Designing an antibody Fv against VF_1649

The starting design is an antibody Fv modelled against UPF0352 protein VF_1649 from Aliivibrio fischeri, with its loops lying along the target's last helix. All structures and binding outcomes here are computed predictions, and none comes from an experiment.

Target sequence: MAITSKYSNKQIEQMLTEMVDVLDKHRAPADLSLMLVGNIATNVLNQEVPAEQRQIIAEKFAQALLSSLDKPKTH

Starting design: VH: QVQLQESGPGLVKPSQTLSLTCSFSGFYSGNPFDLDGWIRQPSGKGLEWLAHIWLKGATIYNPSLKSRLTISKDTSKNQVSLKITSVTAADTAVYFCARINHLLAYIDSWGQGTLVTVSS VL: DIQMTQSTSSLSASVGDRVTITCRASQSINSILNWYQQKPGKAVKLLIYWASNLQSGVPSRFSGSGSGTDYTLTISSLQQEDFATYFCQQDYRNTLTFGQGTKLEIK

This is the structural model for those sequences.
């Protein structure tokens, strides 16, 4: 059986747009936006990841975030 | 339908550079949290991870092979490439490309593999 | 570097048998341990992730257990399509390593 991505691009994009729209509707500045996103990520990790794996999966989340940032240009 | 397809030279002479390309179709390609990578399997041997690359170009290499490996990604073509320099008979293997679910720490999808033989 | 050991390289069994395949890590990997099925000419298939979670679409006769350094894959009632090579794999700190594989053969 060919393997299909678990979630479609359309589904992911729609859900991301809806989440960003909430922040935009309330004109959330960067500090509030990061606080909200951080709390959501923490809650997902605490509720959905078993205790044994939680620290390692949290570290992978942090690594993914750091690896996805735009790099400053160097001279 | 999701497809990962390896493309490689089949036969490479010792001391040359082995170049491989993987084409990805049907995947969600815009997710910066997923990785693409390469794994190889010498005949009758176990699997050996080679390298991963992030959407934005950050890389992770197997430390034992790092000096000979270069992984790169062309997002406009949905392609990931691997180069292995200074090959020897020990580099003879089936080479698999893969999509890795980094957050869940497993390999989500594998290609069918392509055999590369290093021989005079 | 975390070494993964599958002490049994080949195992013979009959359809209907209960089969257990073991895997040992050289250090604790916090159950970041996955099982894969490899058949000639087929793409490798993920069966189990995080030691015990069954991947979507995988038959319920497959199960995984273990923690720390010792892990097992169990097939509760072997089917003809289950004759394959099975690999464990860890991704504890992003340097992936695999067991040598256990080939499950028809008796």

Binder residues carry H: for the heavy chain or L: for the light, numbered sequentially along each; target residues have no prefix. The light chain covers the helix around E52, Q53 and I56. Midway along, L:D91, L:N94 and H:H102 converge on K60. Beyond them, heavy-chain loops cover F61 through S68, while H:Y28 reaches N9 and I12 on another helix. Each variant is made from, and compared with, the incumbent, the best design so far.

Q: What do H:Y28→S in CDR-H1 and L:R93→K in CDR-L3 do together?

A: Predicted binding is about the same, so neither is kept. Serine gives up the ring's packing against N9 and I12 and only grazes N9, while lysine preserves the salt bridge to E59. New contacts between the heavy-chain and target N-termini may compensate.

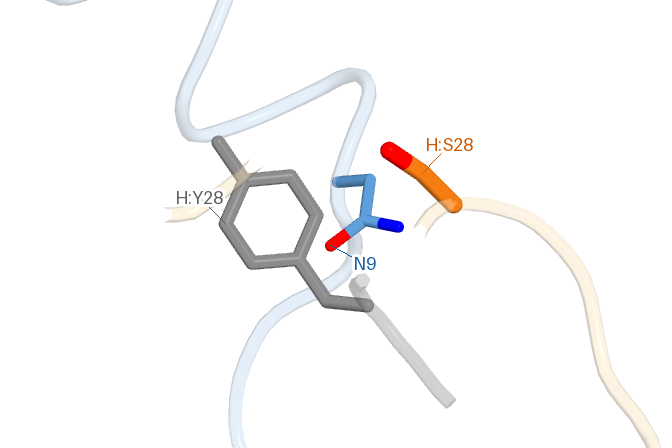
H:Y28→S near N9, with the old binder overlaid on the new pose, the old side chain gray, the new one orange and the target blue. Each close-up shows one of several predicted models, with close polar atoms joined by dashes; the text goes by what most predictions agree on, which may be fewer bonds.

Q: How does H:Y28→N fare alongside L:Y92→L in CDR-L3?

A: Predicted affinity holds level, and the incumbent stays. Asparagine also just brushes N9, and leucine takes over tyrosine's contact with I56, suggesting that this hydrophobic spot needs no ring.

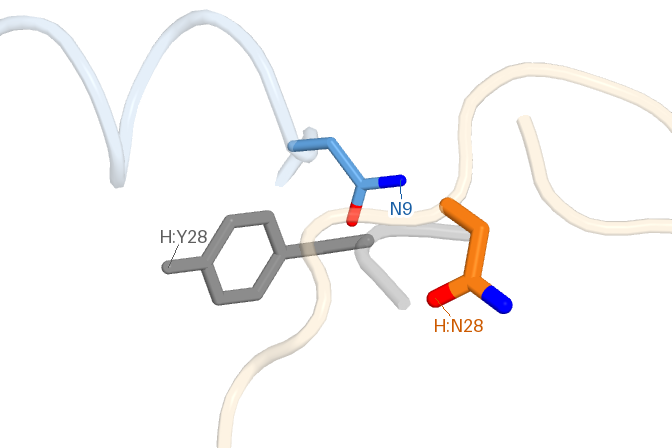
H:Y28→N near N9, with the old binder overlaid on the new pose.

Q: What if H:Y28→S is paired with L:N30→Y in CDR-L1?

A: Predicted binding is weaker. L:Y30 reaches I56 and makes a backbone hydrogen bond to Q53, but the hydrogen bonds from L:N30 and L:S31 to E52 disappear. H:S28 has no lasting contact. Either edit, or their combination, could be responsible.

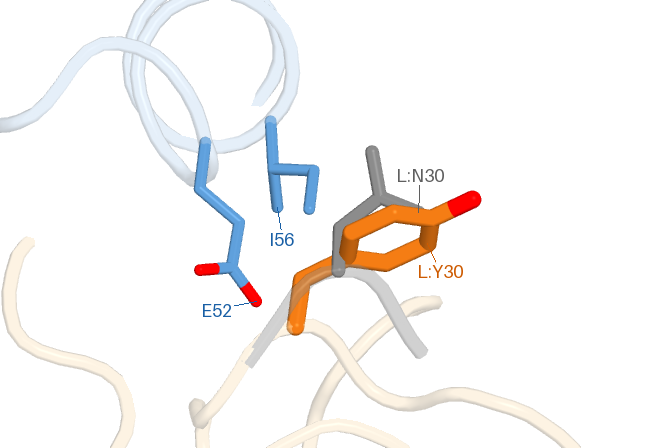
L:N30→Y beside E52 and I56.

Q: What follows from H:H102→W in CDR-H3 with L:N30→Q?

A: The pair is computed to be unfavorable. Tryptophan keeps the hydrogen bond to the K60 backbone but replaces histidine's bond to Q63 with packing. The longer glutamine loses the bond to the E52 backbone and only skims the helix. Lost polar contacts plausibly account for the cost.

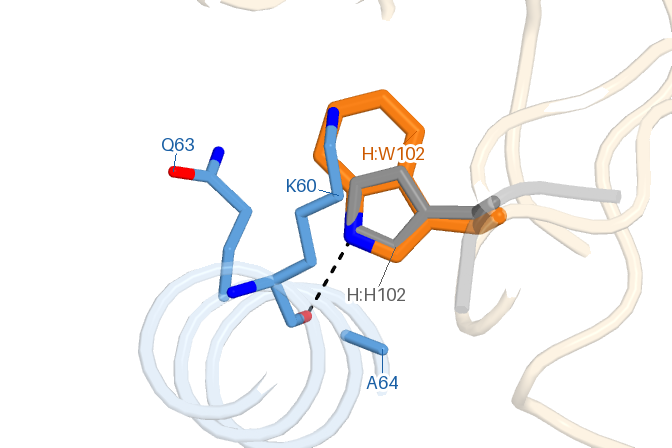
H:H102→W beside K60, Q63 and A64.

Q: How does the design respond to H:F33→V in CDR-H1 and L:N94→Q in CDR-L3?

A: Predicted affinity is about unchanged, and neither edit is adopted. Valine retains A64 but no longer reaches F61 or L65, and glutamine drops asparagine's hydrogen bonds to K60 and Q63. New bonds from the heavy-chain N-terminus to I3 and T4 may offset these losses.

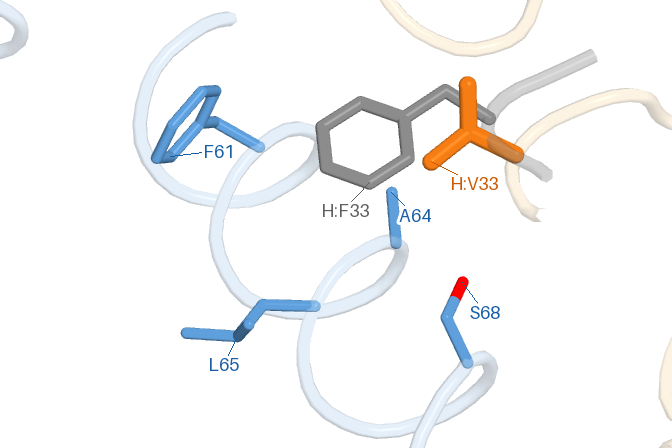
H:F33→V near F61, A64, L65 and S68.

Q: What comes of H:Y106→N in CDR-H3 with L:Y92→V?

A: Predicted binding is stronger, and this variant becomes the incumbent. Valine still rests against I56, while nearby L:N30 gains packing on I56 and a backbone hydrogen bond to Q53. The smaller side chain may let the light chain settle closer. H:106 makes no steady contact before or after, though it could contribute through loop shape.

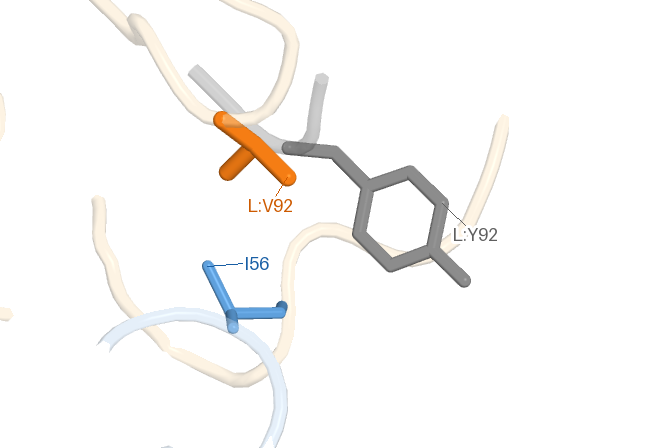
L:Y92→V beside I56.

Q: What is the effect of H:D108→Q in CDR-H3 with L:R93→K?

A: The pair is computed to be roughly neutral and is set aside. Aspartate only grazes S5, whereas glutamine lies against it and bonds to its backbone, but H:H102 loses its bond to Q63. In this background neither arginine nor lysine at L:93 holds a target contact.

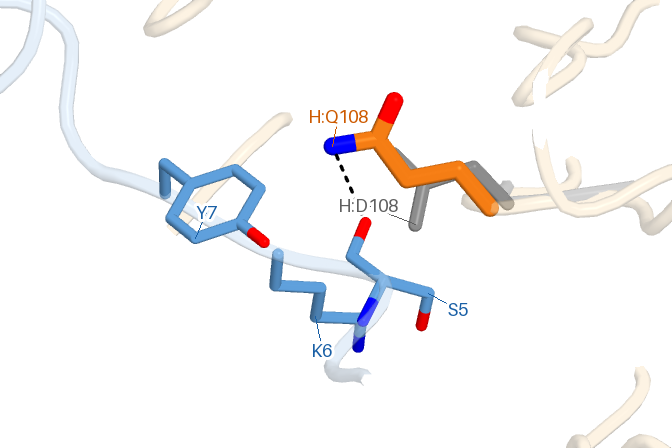
H:D108→Q near S5, K6 and Y7.

Q: What happens with H:W54→F in CDR-H2 and L:N30→Y?

A: Predicted binding stays about level, leaving the incumbent in place. Phenylalanine covers A64 and S67 as tryptophan does, and adds Q63. Tyrosine keeps asparagine's contacts except the bond to the E52 backbone. Gains near the target's N-terminus may balance losses at S68 and L65.

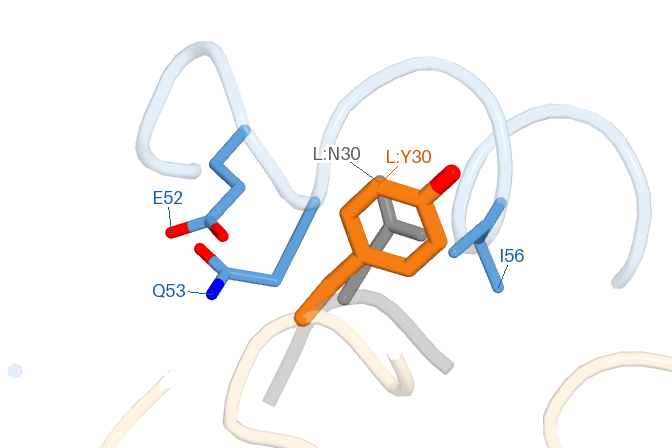
L:N30→Y beside E52, Q53 and I56.

Q: How do H:L103→Y in CDR-H3 and L:Q55→S in CDR-L2 fare?

A: Predicted affinity falls. Tyrosine keeps F61 but trades K60 for A64, and H:F33 loses F61, perhaps crowded out by the new ring. The short serine also forfeits glutamine's hydrogen bond to S5, so the cost may be shared.

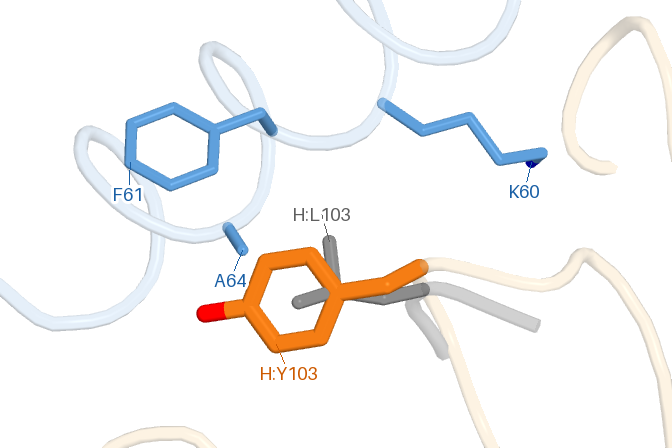
H:L103→Y near K60, F61 and A64.

Q: What about H:P32→H in CDR-H1 with L:N94→L?

A: These edits are expected to reduce affinity. Histidine retains proline's packing and backbone bond at S68, while leucine touches Q63 but cannot replace asparagine's hydrogen bonds to K60 and Q63. The pose also shifts and H:H102 loses its Q63 bond, making the cause hard to localize.

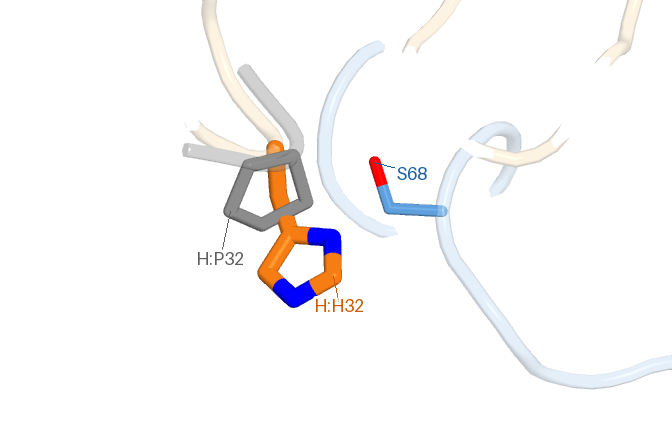
H:P32→H beside S68.

Q: Suppose H:W54→F comes with H:H102→N. What then?

A: Predicted affinity hardly moves, and the incumbent remains. Phenylalanine again covers Q63, A64 and S67. Asparagine keeps only the hydrogen bond to the K60 backbone, which suggests that histidine's other contacts can be spared in this setting.

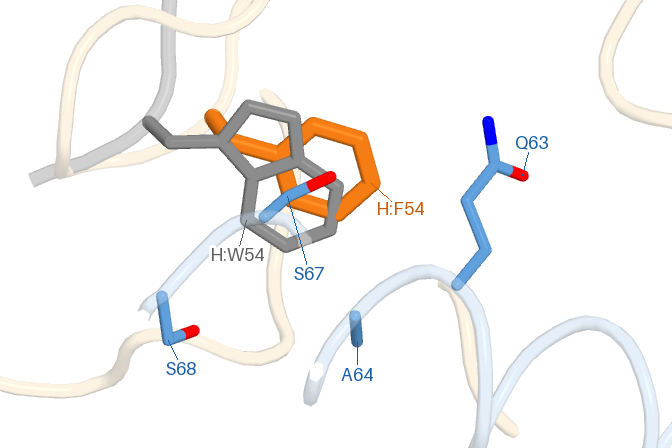
H:W54→F near Q63, A64, S67 and S68.

Q: And if the edits at those positions are H:W54→L and H:H102→Y?

A: The combination is computed to be unfavorable. Leucine scarcely reaches A64 and S67, where an aromatic ring makes steady contact. Tyrosine lies against K60, Q63 and A64 but forms neither of histidine's hydrogen bonds. Both losses may matter.

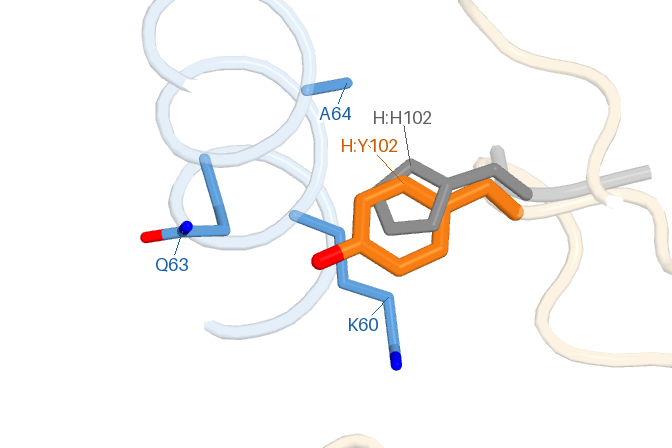
H:H102→Y beside K60, Q63 and A64.

Q: What results from H:K56→F in CDR-H2 with the reversion L:V92→Y?

A: Predicted binding is far weaker. In the incumbent, lysine lies against S68 and pairs with D70, and valine touches I56. The variant cannot be placed reliably, so its contacts are unknown. A bulky hydrophobic ring may suit the polar end of the helix poorly, but its effect cannot be separated from the reversion.

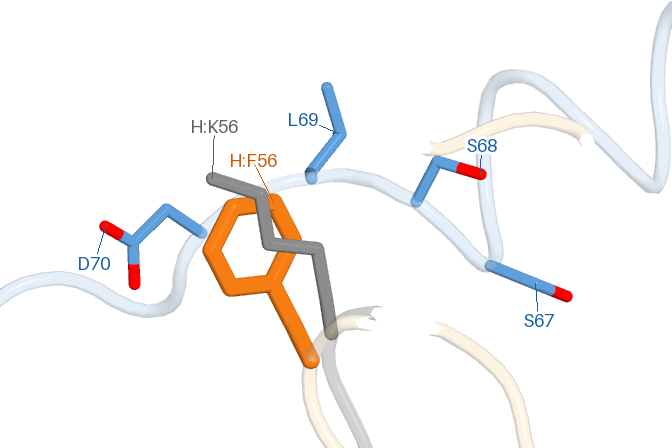
H:K56→F with S67, S68, L69 and D70.

Q: What do H:P32→I and L:R93→N bring?

A: Predicted affinity rises, and both edits enter the incumbent. Isoleucine loses the backbone bond to S68 but packs against A64 as well as S68; a branched hydrophobic group may fit well over these small residues. L:93 has no steady contact either way, although removing its charge could act indirectly.

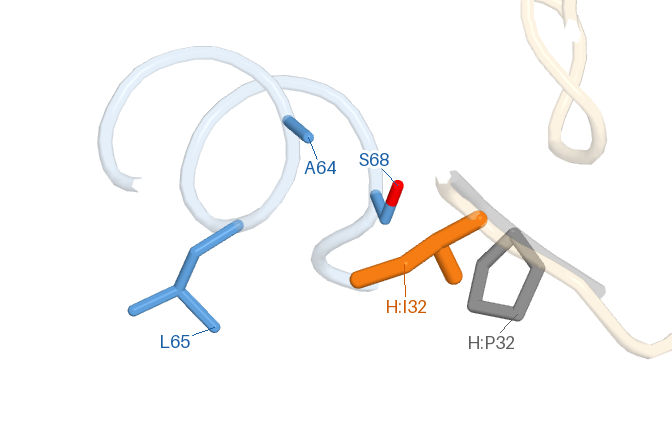
H:P32→I near A64, L65 and S68.

Q: How do the CDR-H3 edits H:H102→Q and H:L104→N turn out?

A: Predicted binding is slightly weaker. Glutamine holds K60 but loses the hydrogen bond to Q63, as does L:N94. Asparagine keeps leucine's contact with I3 and adds a bond to its backbone. That gain apparently falls short of the losses, which include L:N30 contacts with E52 and Q53.

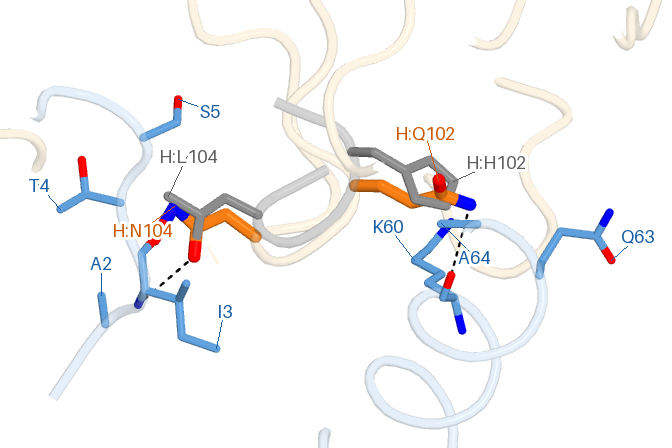
H:H102→Q and H:L104→N among I3, T4, K60, Q63 and A64.

Q: What is expected of H:D108→L with L:S31→H in CDR-L1?

A: Predicted affinity falls. Leucine packs against T4 where aspartate only brushes S5, and histidine keeps serine's hydrogen bond to E52 while adding packing. These contacts do not explain the result.

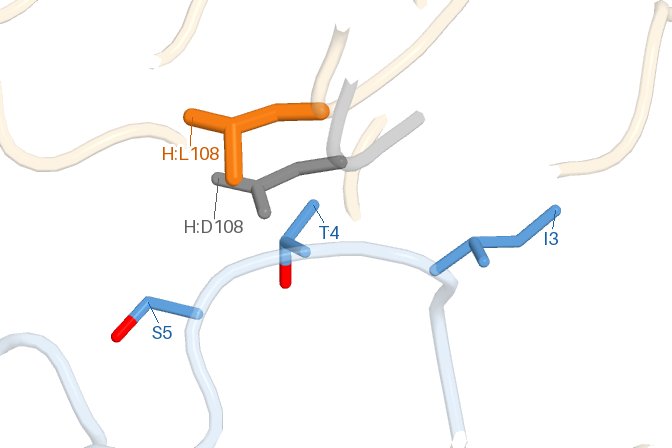
H:D108→L near I3, T4 and S5.

Q: How do H:W54→F and L:N30→Y behave on the present incumbent?

A: Here they are expected to enhance affinity slightly, and both are kept. Phenylalanine matches tryptophan's contacts with Q63, A64 and S67. Tyrosine retains E52, Q53 and I56, minus the bond to the E52 backbone. Elsewhere H:F27 gains E13 and H:S29 gains N9, which may supply the margin. The same pair is neutral on the earlier incumbent, so background seems to matter.

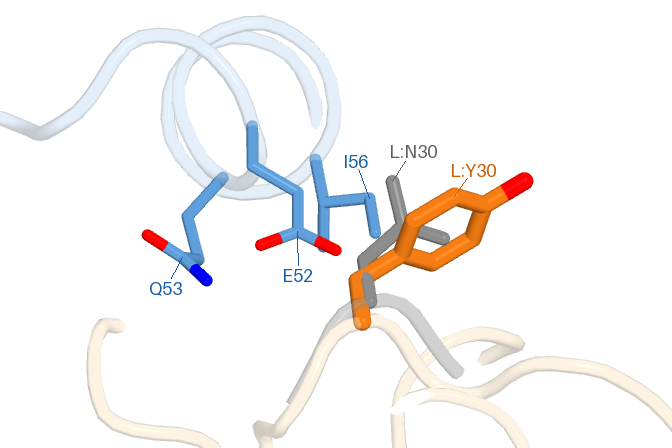
L:N30→Y beside E52, Q53 and I56.

Q: What happens with H:S29→V in CDR-H1 and H:K56→G?

A: Predicted binding is about the same, so the incumbent stands. Valine keeps N9 but loses E13. Glycine gives up the D70 salt bridge and only skims S67 and S68. The bridge therefore seems dispensable here, though new contacts with M1 and T4 may compensate.

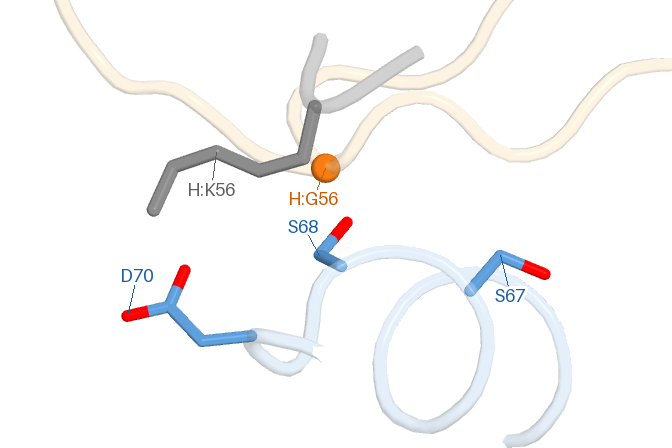
H:K56→G near S67, S68 and D70.

The best design overall carries H:P32→I, H:W54→F, H:Y106→N, L:N30→Y, L:Y92→V and L:R93→N. Its predicted binding is far stronger than the starting design's, and its interface is modelled with confidence.

Final design: VH: QVQLQESGPGLVKPSQTLSLTCSFSGFYSGNIFDLDGWIRQPSGKGLEWLAHIFLKGATIYNPSLKSRLTISKDTSKNQVSLKITSVTAADTAVYFCARINHLLANIDSWGQGTLVTVSS VL: DIQMTQSTSSLSASVGDRVTITCRASQSIYSILNWYQQKPGKAVKLLIYWASNLQSGVPSRFSGSGSGTDYTLTISSLQQEDFATYFCQQDVNNTLTFGQGTKLEIK

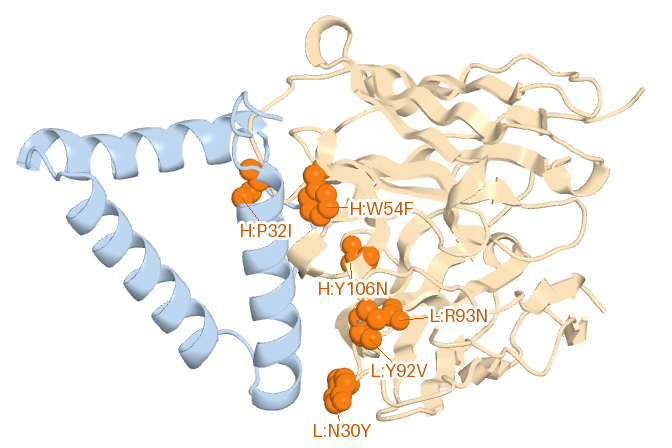
The whole final complex, with the target pale blue, the binder pale orange and side chains that differ from the start as orange spheres.

Against this target, the predictions favor a polar center flanked by hydrophobic packing. At the center, L:D91 forms a salt bridge with K60, while H:H102 and L:N94 hydrogen-bond to K60 and Q63. On one flank, compact L:V92 joins L:Y30 and L:I32 around I56, with L:W50 against I57. On the other, aliphatic H:I32 and H:L103 and aromatic H:F33 and H:F54 cover the stretch from F61 to S68.

The predictions argue against large rings at H:102, tyrosine at H:103, phenylalanine at H:56, and leucine at H:54 or L:94. Because the edits come in pairs, each preference is an inference. Added contacts alone are a poor guide, and the computed gains all come in variants that adjust the flanks while preserving the polar network around K60.